# Substitutions in a helical minibinder against a DUF1492 domain-containing protein

The site on this DUF1492 domain-containing protein is a mostly helical surface where leucine, isoleucine and methionine side chains lie among carboxylates and arginines. A binder has to cover the nonpolar parts without stranding those charges away from water or a partner. Nothing here was measured: both the structures and the effects came from a structure prediction model.

Target sequence: MTISKNILIQYSDMKEEIKDLHRRIEQLERELYKMEEEGTVKDTVTGGLGGTQHFVVEGLPAPALRRKALQIKARKEKAAKMEGELLELVCQVEDYINSITSSELRIIFRLYYIDELTWPKVALTMNRMFPKRIYTEESCRKKHSRFLEKVEKCPTPSGK

Starting binder, 68 residues: SDEDERVQRQFSRQMRRLSRGVRRLSRQFARAARRDDPDRYFRAADARSGLHRAMLRLFKAKVRYAAQ

Modelled complex:
Amino acid sequence: MTISKNILIQYSDMKEEIKDLHRRIEQLERELYKMEEEGTVKDTVTGGLGGTQHFVVEGLPAPALRRKALQIKARKEKAAKMEGELLELVCQVEDYINSITSSELRIIFRLYYIDELTWPKVALTMNRMFPKRIYTEESCRKKHSRFLEKVEKCPTPSGK
Amino acid sequence: SDEDERVQRQFSRQMRRLSRGVRRLSRQFARAARRDDPDRYFRAADARSGLHRAMLRLFKAKVRYAAQ
């Protein structure tokens, strides 16, 4: 397995992991909002027209609110670190794709790895971009796999 | 400290702005592909690559600041 194939896999995997982490953060933020809202409603009813001055004291227990906020903070810090790592990977993937001498392959690789299109949509896009050529899902997939196989057979570190 | 928090908020604000730009350009890719407009596709691809570079530079600046 070449260095370039490894970065393509790492990039795809890390993107999915970051999406999952963001979904978890959004879930935790919704839970925190509900906890604060329940406390606000409770304080408002208890205090009448006095507003939310007793929100923290009379409503939601401060330890539970604090714990949830700490969970959100920790996951946001992890997401920020992983986003930094993803930035390094996407730049490496773009550099790899830009090093491919075939313009046709550069576009196919961008559509598949960066734009995250399925192979049928890659072929559809290629046909629209180059109406005098004929692309199928199978031909795009084969061009992609043949290129990667060629790189594995010639494992010199300096570029081809 | 209050200065560190202000700097962290500034980094976060700029990163969110760049991320919104990347998402906007990714939507333009989809439109360009559907509209048979390869020139727009290539311009959006170049712009997106530039934004990824800017985000990486910003991330590295944030790391250097925290290491002080």

Each step was built on the best design so far and compared with it. All substitutions were in the binder, and every residue numbered 80 or higher belongs to the target.

## Step 1: D36G

D36G was computed to be favorable. In the loop between the binder's helices, aspartate had rested against target R128, whereas glycine only grazed R128 and M129. Glycine's small size or backbone freedom may have suited this turn. It was carried forward.

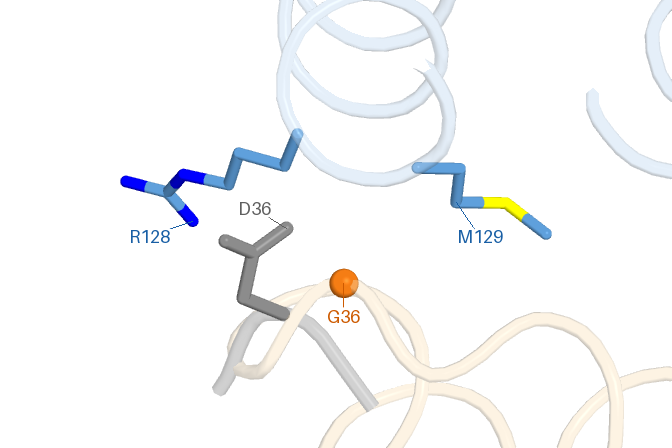
D36G beside target R128 and M129, with the old side chain in gray, the new residue in orange and target residues in blue. Here and below, any dashes link polar atoms that lie close in one sampled model; some don't hold up in repeat predictions, and the text doesn't count them.

## Step 2: R34E and P38L

R34E with P38L left predicted affinity about the same. Position 34, in helix 1, stayed marginal to target R128 despite the charge reversal. In helix 2, leucine lay against target M129 and F130, where proline had only brushed M129. The added nonpolar contact brought no net benefit, and neither was kept.

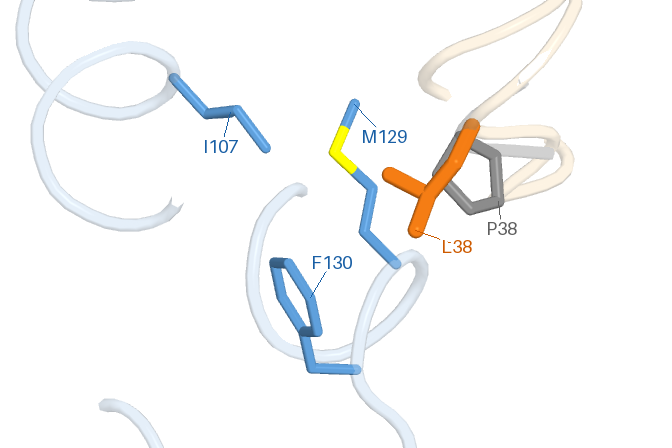
P38L with target I107, M129 and F130.

## Step 3: H52A

H52A caused a large predicted loss. The helix 2 histidine had sat against target V90 and hydrogen-bonded to E94, and without it the binder could not be placed reliably. The ring probably served both a nonpolar and an acidic neighbor, which a methyl group cannot do. H52 stayed.

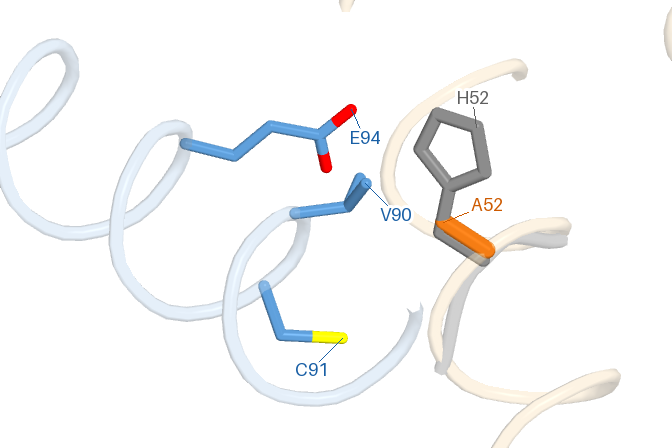
H52A with target V90, C91 and E94.

## Step 4: F42Q and F59H

With F42Q and F59H, both in helix 2, predicted affinity increased. Position 42 gave up contact with target I107 for a faint one with R110, while H59 kept contact with G84 and added L87. Binder P38, A45 and H52 also gained packing against target F130, R110 and E94, respectively. Polar residues may have suited these spots better than phenylalanine, but neither substitution was tested alone. Both were carried forward.

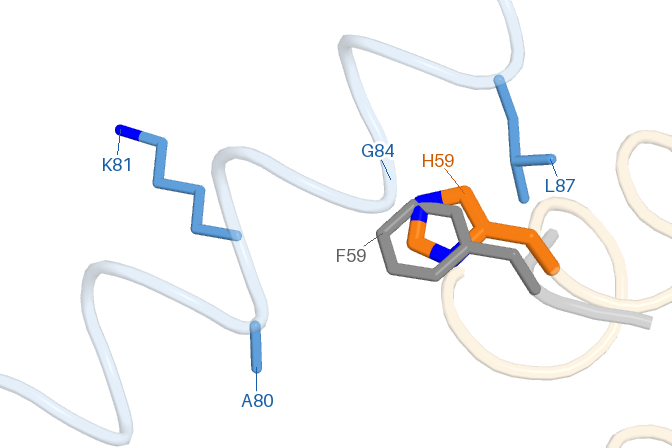
F59H with target A80, K81, G84 and L87.

## Step 5: K60R

K60R was computed to be neutral and was not kept. The helix 2 lysine had hardly reached target E88, while arginine formed a salt bridge with it. Such a pair may only repay the cost of displacing water.

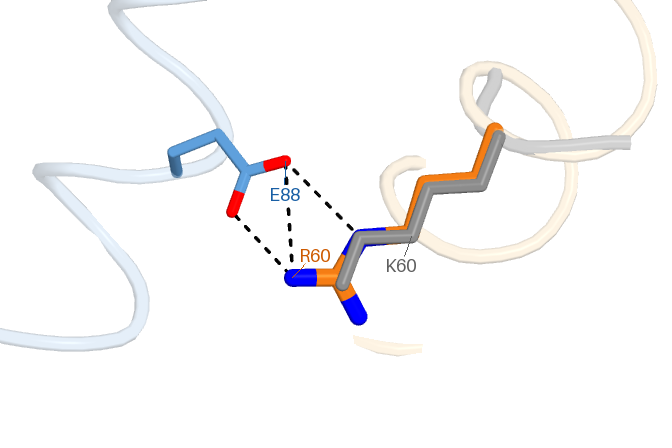
K60R with target E88.

## Step 6: R34K

R34K made no appreciable difference to predicted binding. Lysine, like arginine, only skimmed target R128, and binder P38 lost its packing against F130 at no evident cost. R34 remained.

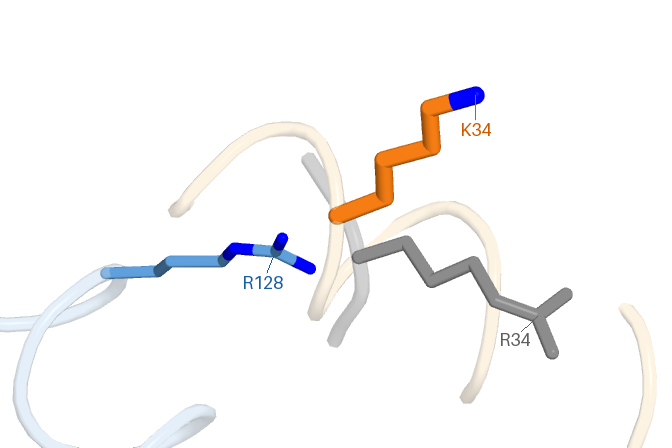
R34K with target R128.

## Step 7: R34N

R34N was predicted to bind about equally well. Asparagine turned a glancing contact with target R128 into a hydrogen bond, perhaps one that water could supply just as easily. It was not adopted.

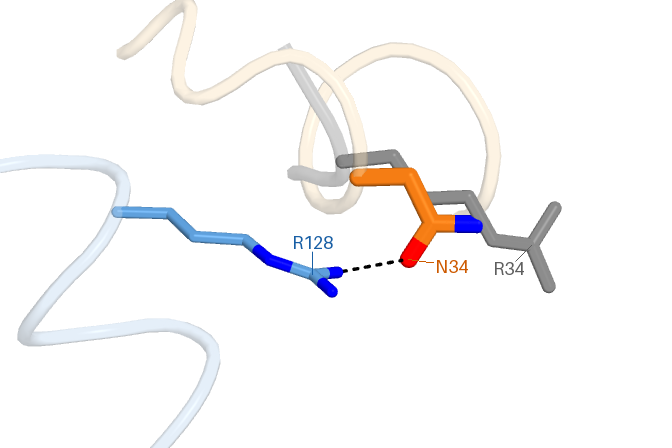
R34N with target R128.

## Step 8: Y41I and R48K

Y41I with R48K was computed to be unfavorable. In helix 2, Y41 had lain against target I107, R110, L111 and M129 and hydrogen-bonded to D115; isoleucine retained only M129. K48 preserved the salt bridge to D115 and added contact with I114. Binder F29 settled against L111 and D115, while P38 and H52 lost packing against F130 and E94. The loss could not be assigned to either substitution alone, and both were dropped.

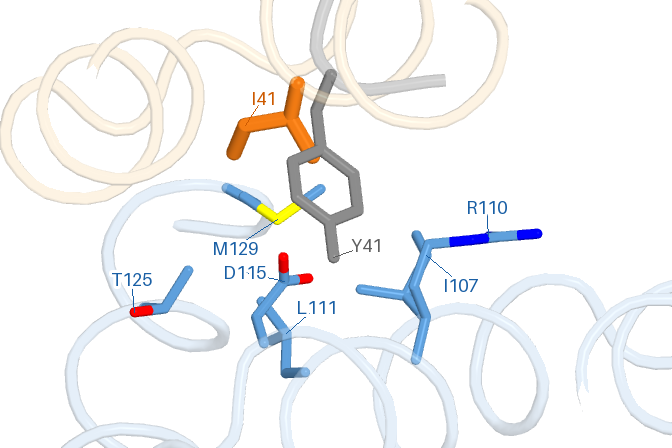
Y41I with target I107, R110, L111, D115, T125 and M129.

## Step 9: A33E and L56F

Predicted affinity decreased sharply with A33E and L56F, and no dependable complex emerged. A33, in helix 1, had been just within reach of target T125, R128 and M129, while L56, in helix 2, had nestled against L87, E88 and C91. Either larger side chain could have crowded the interface. Neither was kept.

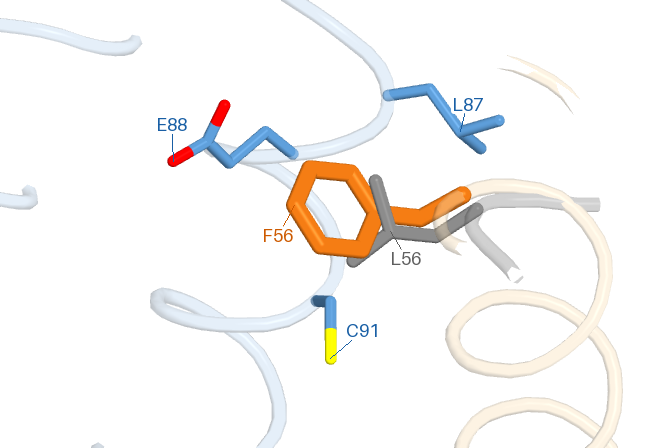
L56F with target L87, E88 and C91.

## Step 10: R48Q

The predicted effect of R48Q was neutral. A hydrogen bond to target R110 replaced the salt bridge to D115, suggesting that one polar contact could stand in for the other. R48 was retained.

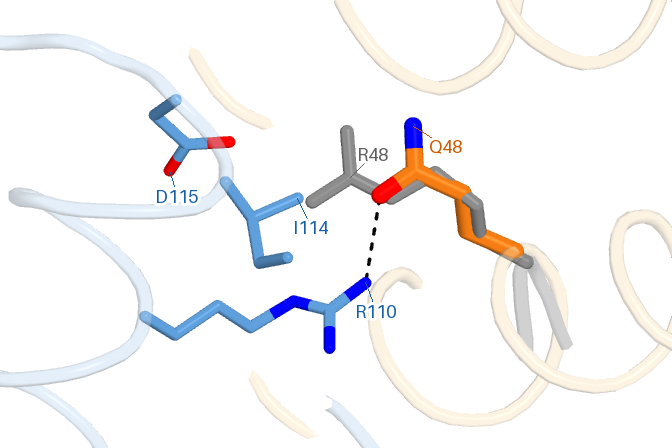
R48Q with target R110, I114 and D115.

## Step 11: R34M and G36I

The design with R34M and G36I was predicted to bind far worse and was set aside. Both positions had lightly touched target R128, and G36 also M129, but the variant's placement was uncertain. Since position 34 had tolerated other residues, a branched side chain in the loop was the likelier cause.

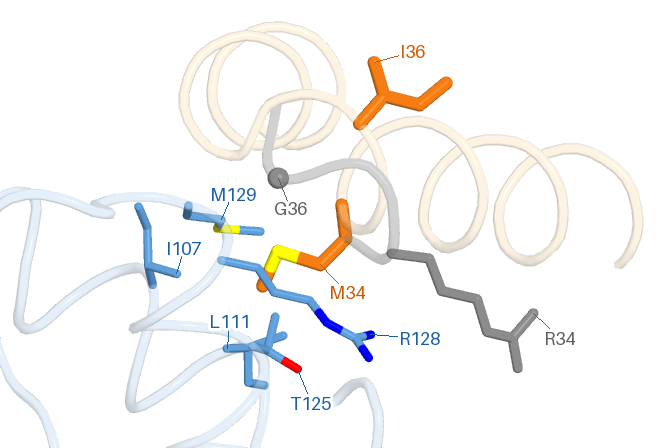
G36I and R34M laid onto the earlier design's pose, with target I107, L111, T125, R128 and M129.

## Step 12: L56V

L56V had a negative predicted effect. Valine still met target L87 and E88 but no longer C91, and binder P38, H52 and H59 lost packing against F130, E94 and L87, respectively. Leucine's length and shape apparently helped seat the whole helix, so it stayed.

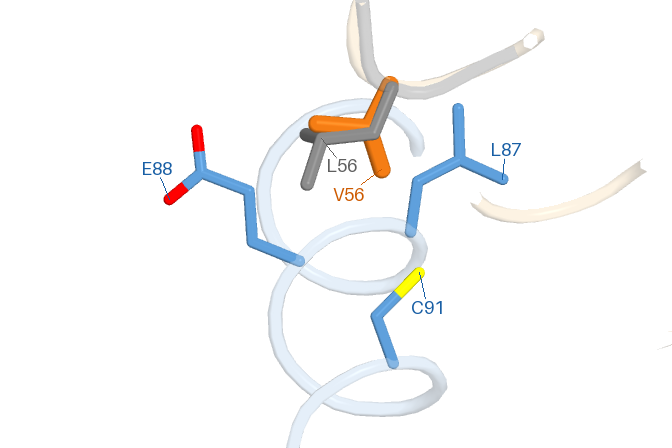
L56V with target L87, E88 and C91.

## Step 13: S49Y

Predicted affinity held steady with S49Y. The helix 2 serine had hydrogen-bonded to target E94; tyrosine leaned on E94 and bonded to D95 instead. Meanwhile, binder H52 lost packing against E94, and R53 lost its salt bridge to D95. These changes may have cancelled out, and serine remained.

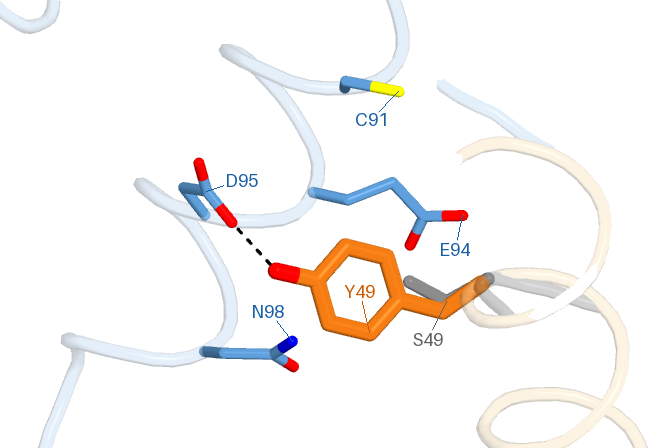
S49Y with target C91, E94, D95 and N98.

## Step 14: Y41R and M55E

Y41R with M55E was computed to be strongly unfavorable, leaving no trustworthy binding geometry. Y41 had covered a patch including target L111 and M129, and M55, also in helix 2, had contacted L87. Putting charges against these nonpolar residues was plausibly costly, though the two effects were not separated. Both were discarded.

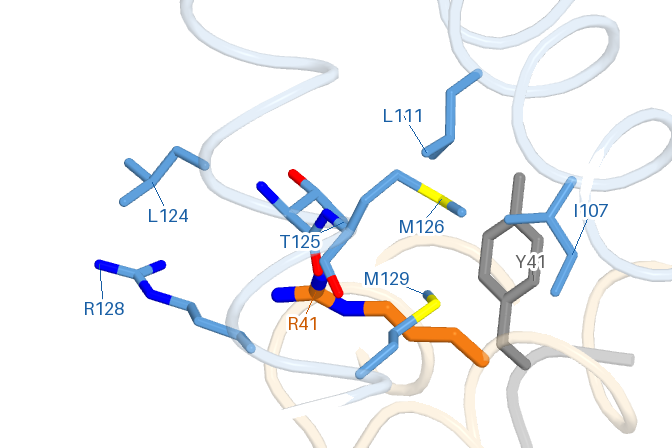
Y41R laid onto the earlier design's pose, with target residues including I107, L111, R128 and M129.

## Step 15: Y41I and H59N

Y41I with H59N produced no clear predicted change and was not kept. I41 again held only target M129, and N59 kept L87 but lost G84. Binder F29 gained contact with L111 and D115, and R48 with I114, while P38 lost F130. Isoleucine was thus tolerable in this pairing, so the loss in step 8 may have depended on R48K.

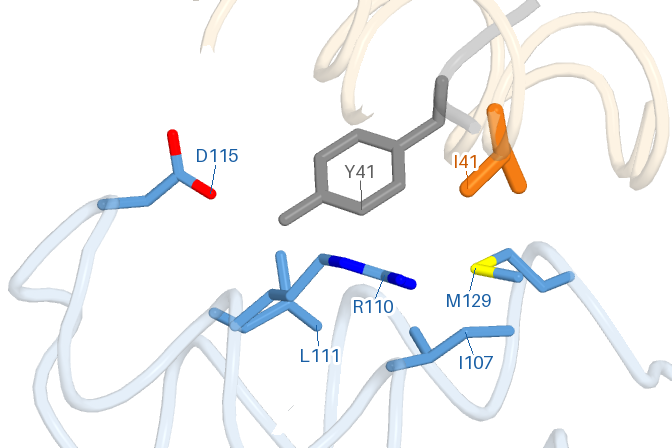
Y41I with target I107, R110, L111, D115 and M129.

## Step 16: F29A

F29A gave a large predicted gain. The helix 1 phenylalanine had only grazed target D115, and alanine made no lasting target contact, although binder Y41 now also rested against D115. These contacts did not explain so large an effect; removing the ring may have relieved crowding near the carboxylate. A29 was carried forward.

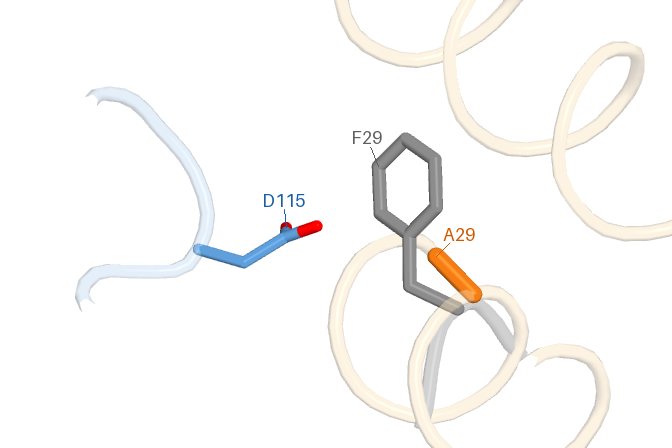
F29A with target D115.

## Step 17: Y41S

Y41S was predicted to bind about as well as the best design so far. Serine gave up tyrosine's broad packing and its hydrogen bond to target D115, merely brushing R110. Binder A33 gained contact with M129, and R48 came close to the like-charged R110. The contacts did not account for this tolerance. Y41 stayed.

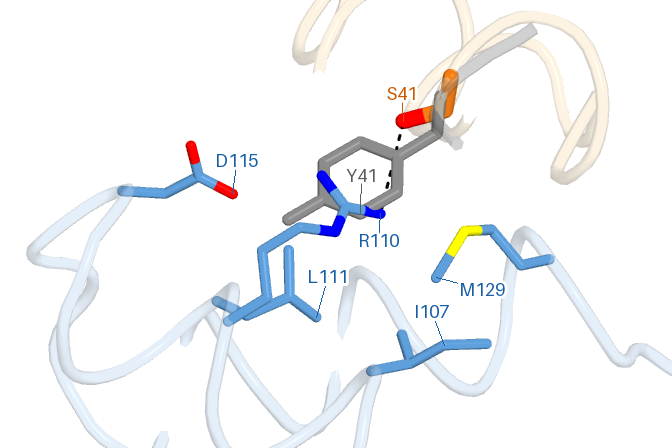
Y41S with target I107, R110, L111, D115 and M129.

## Step 18: G36L and K60T

The predicted effect of G36L with K60T was strongly negative. Leucine pressed against target R128, which glycine had hardly touched, and threonine lost lysine's faint contact with E88. Together with steps 1 and 11, this suggested that the loop disfavored bulk, although G36L was not tested alone. Neither was kept.

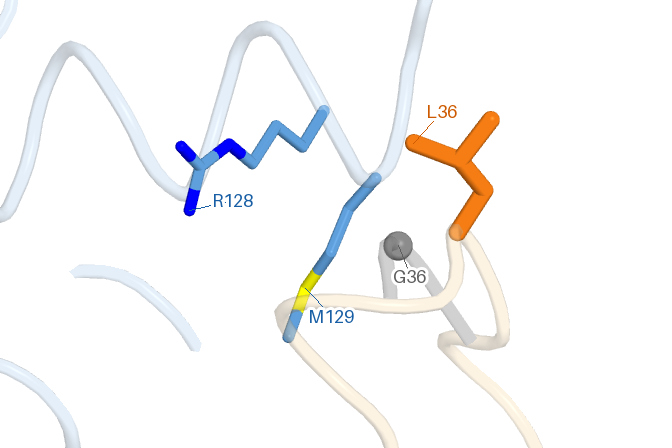
G36L with target R128 and M129.

## The design with F29A, D36G, F42Q and F59H

The best design overall came from step 16. It was predicted to bind far better than the start, with a confidently modelled interface.

Final sequence: SDEDERVQRQFSRQMRRLSRGVRRLSRQAARAARRGDPDRYQRAADARSGLHRAMLRLHKAKVRYAAQ

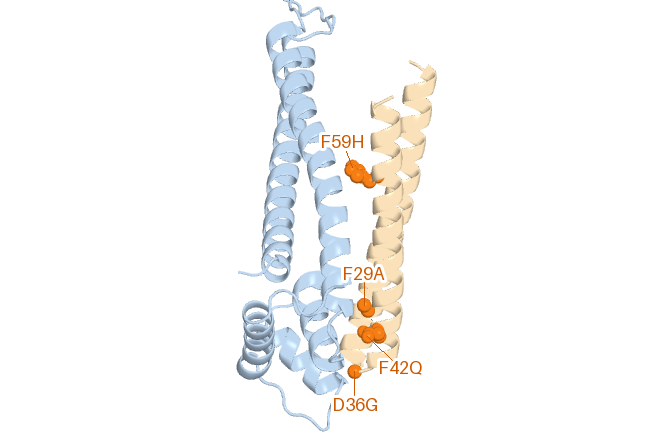
The final complex, with the target in pale blue, the binder in pale orange and side chains that differ from the start as orange spheres.

## What this target wants from a binder

The predictions favored an interface carried by helix 2. The clearest preferences were histidine at 52, meeting target V90 and E94, and leucine at 56, spanning L87, E88 and C91. Binder M15, M55 and H59 added cover around L87, and P38 lay against M129 and F130.

Polar side chains met the target's charges: Q42 paired with R110, R48 with D115, S49 with E94 and R53 with D95. Q42 and H59 were favored as a pair, while positions 48 and 49 accepted alternatives. Y41 made broad contact, yet serine did about as well once A29 was present.

The predictions also favored small residues off that helix, namely alanine at 29 and glycine at 36. They argued against shortening 52 or 56 and, from paired substitutions only, against bulk at 36, larger residues at 33 or 56, and charge at 41 or 55. Extra polar contacts from 34 or 60 brought no predicted gain.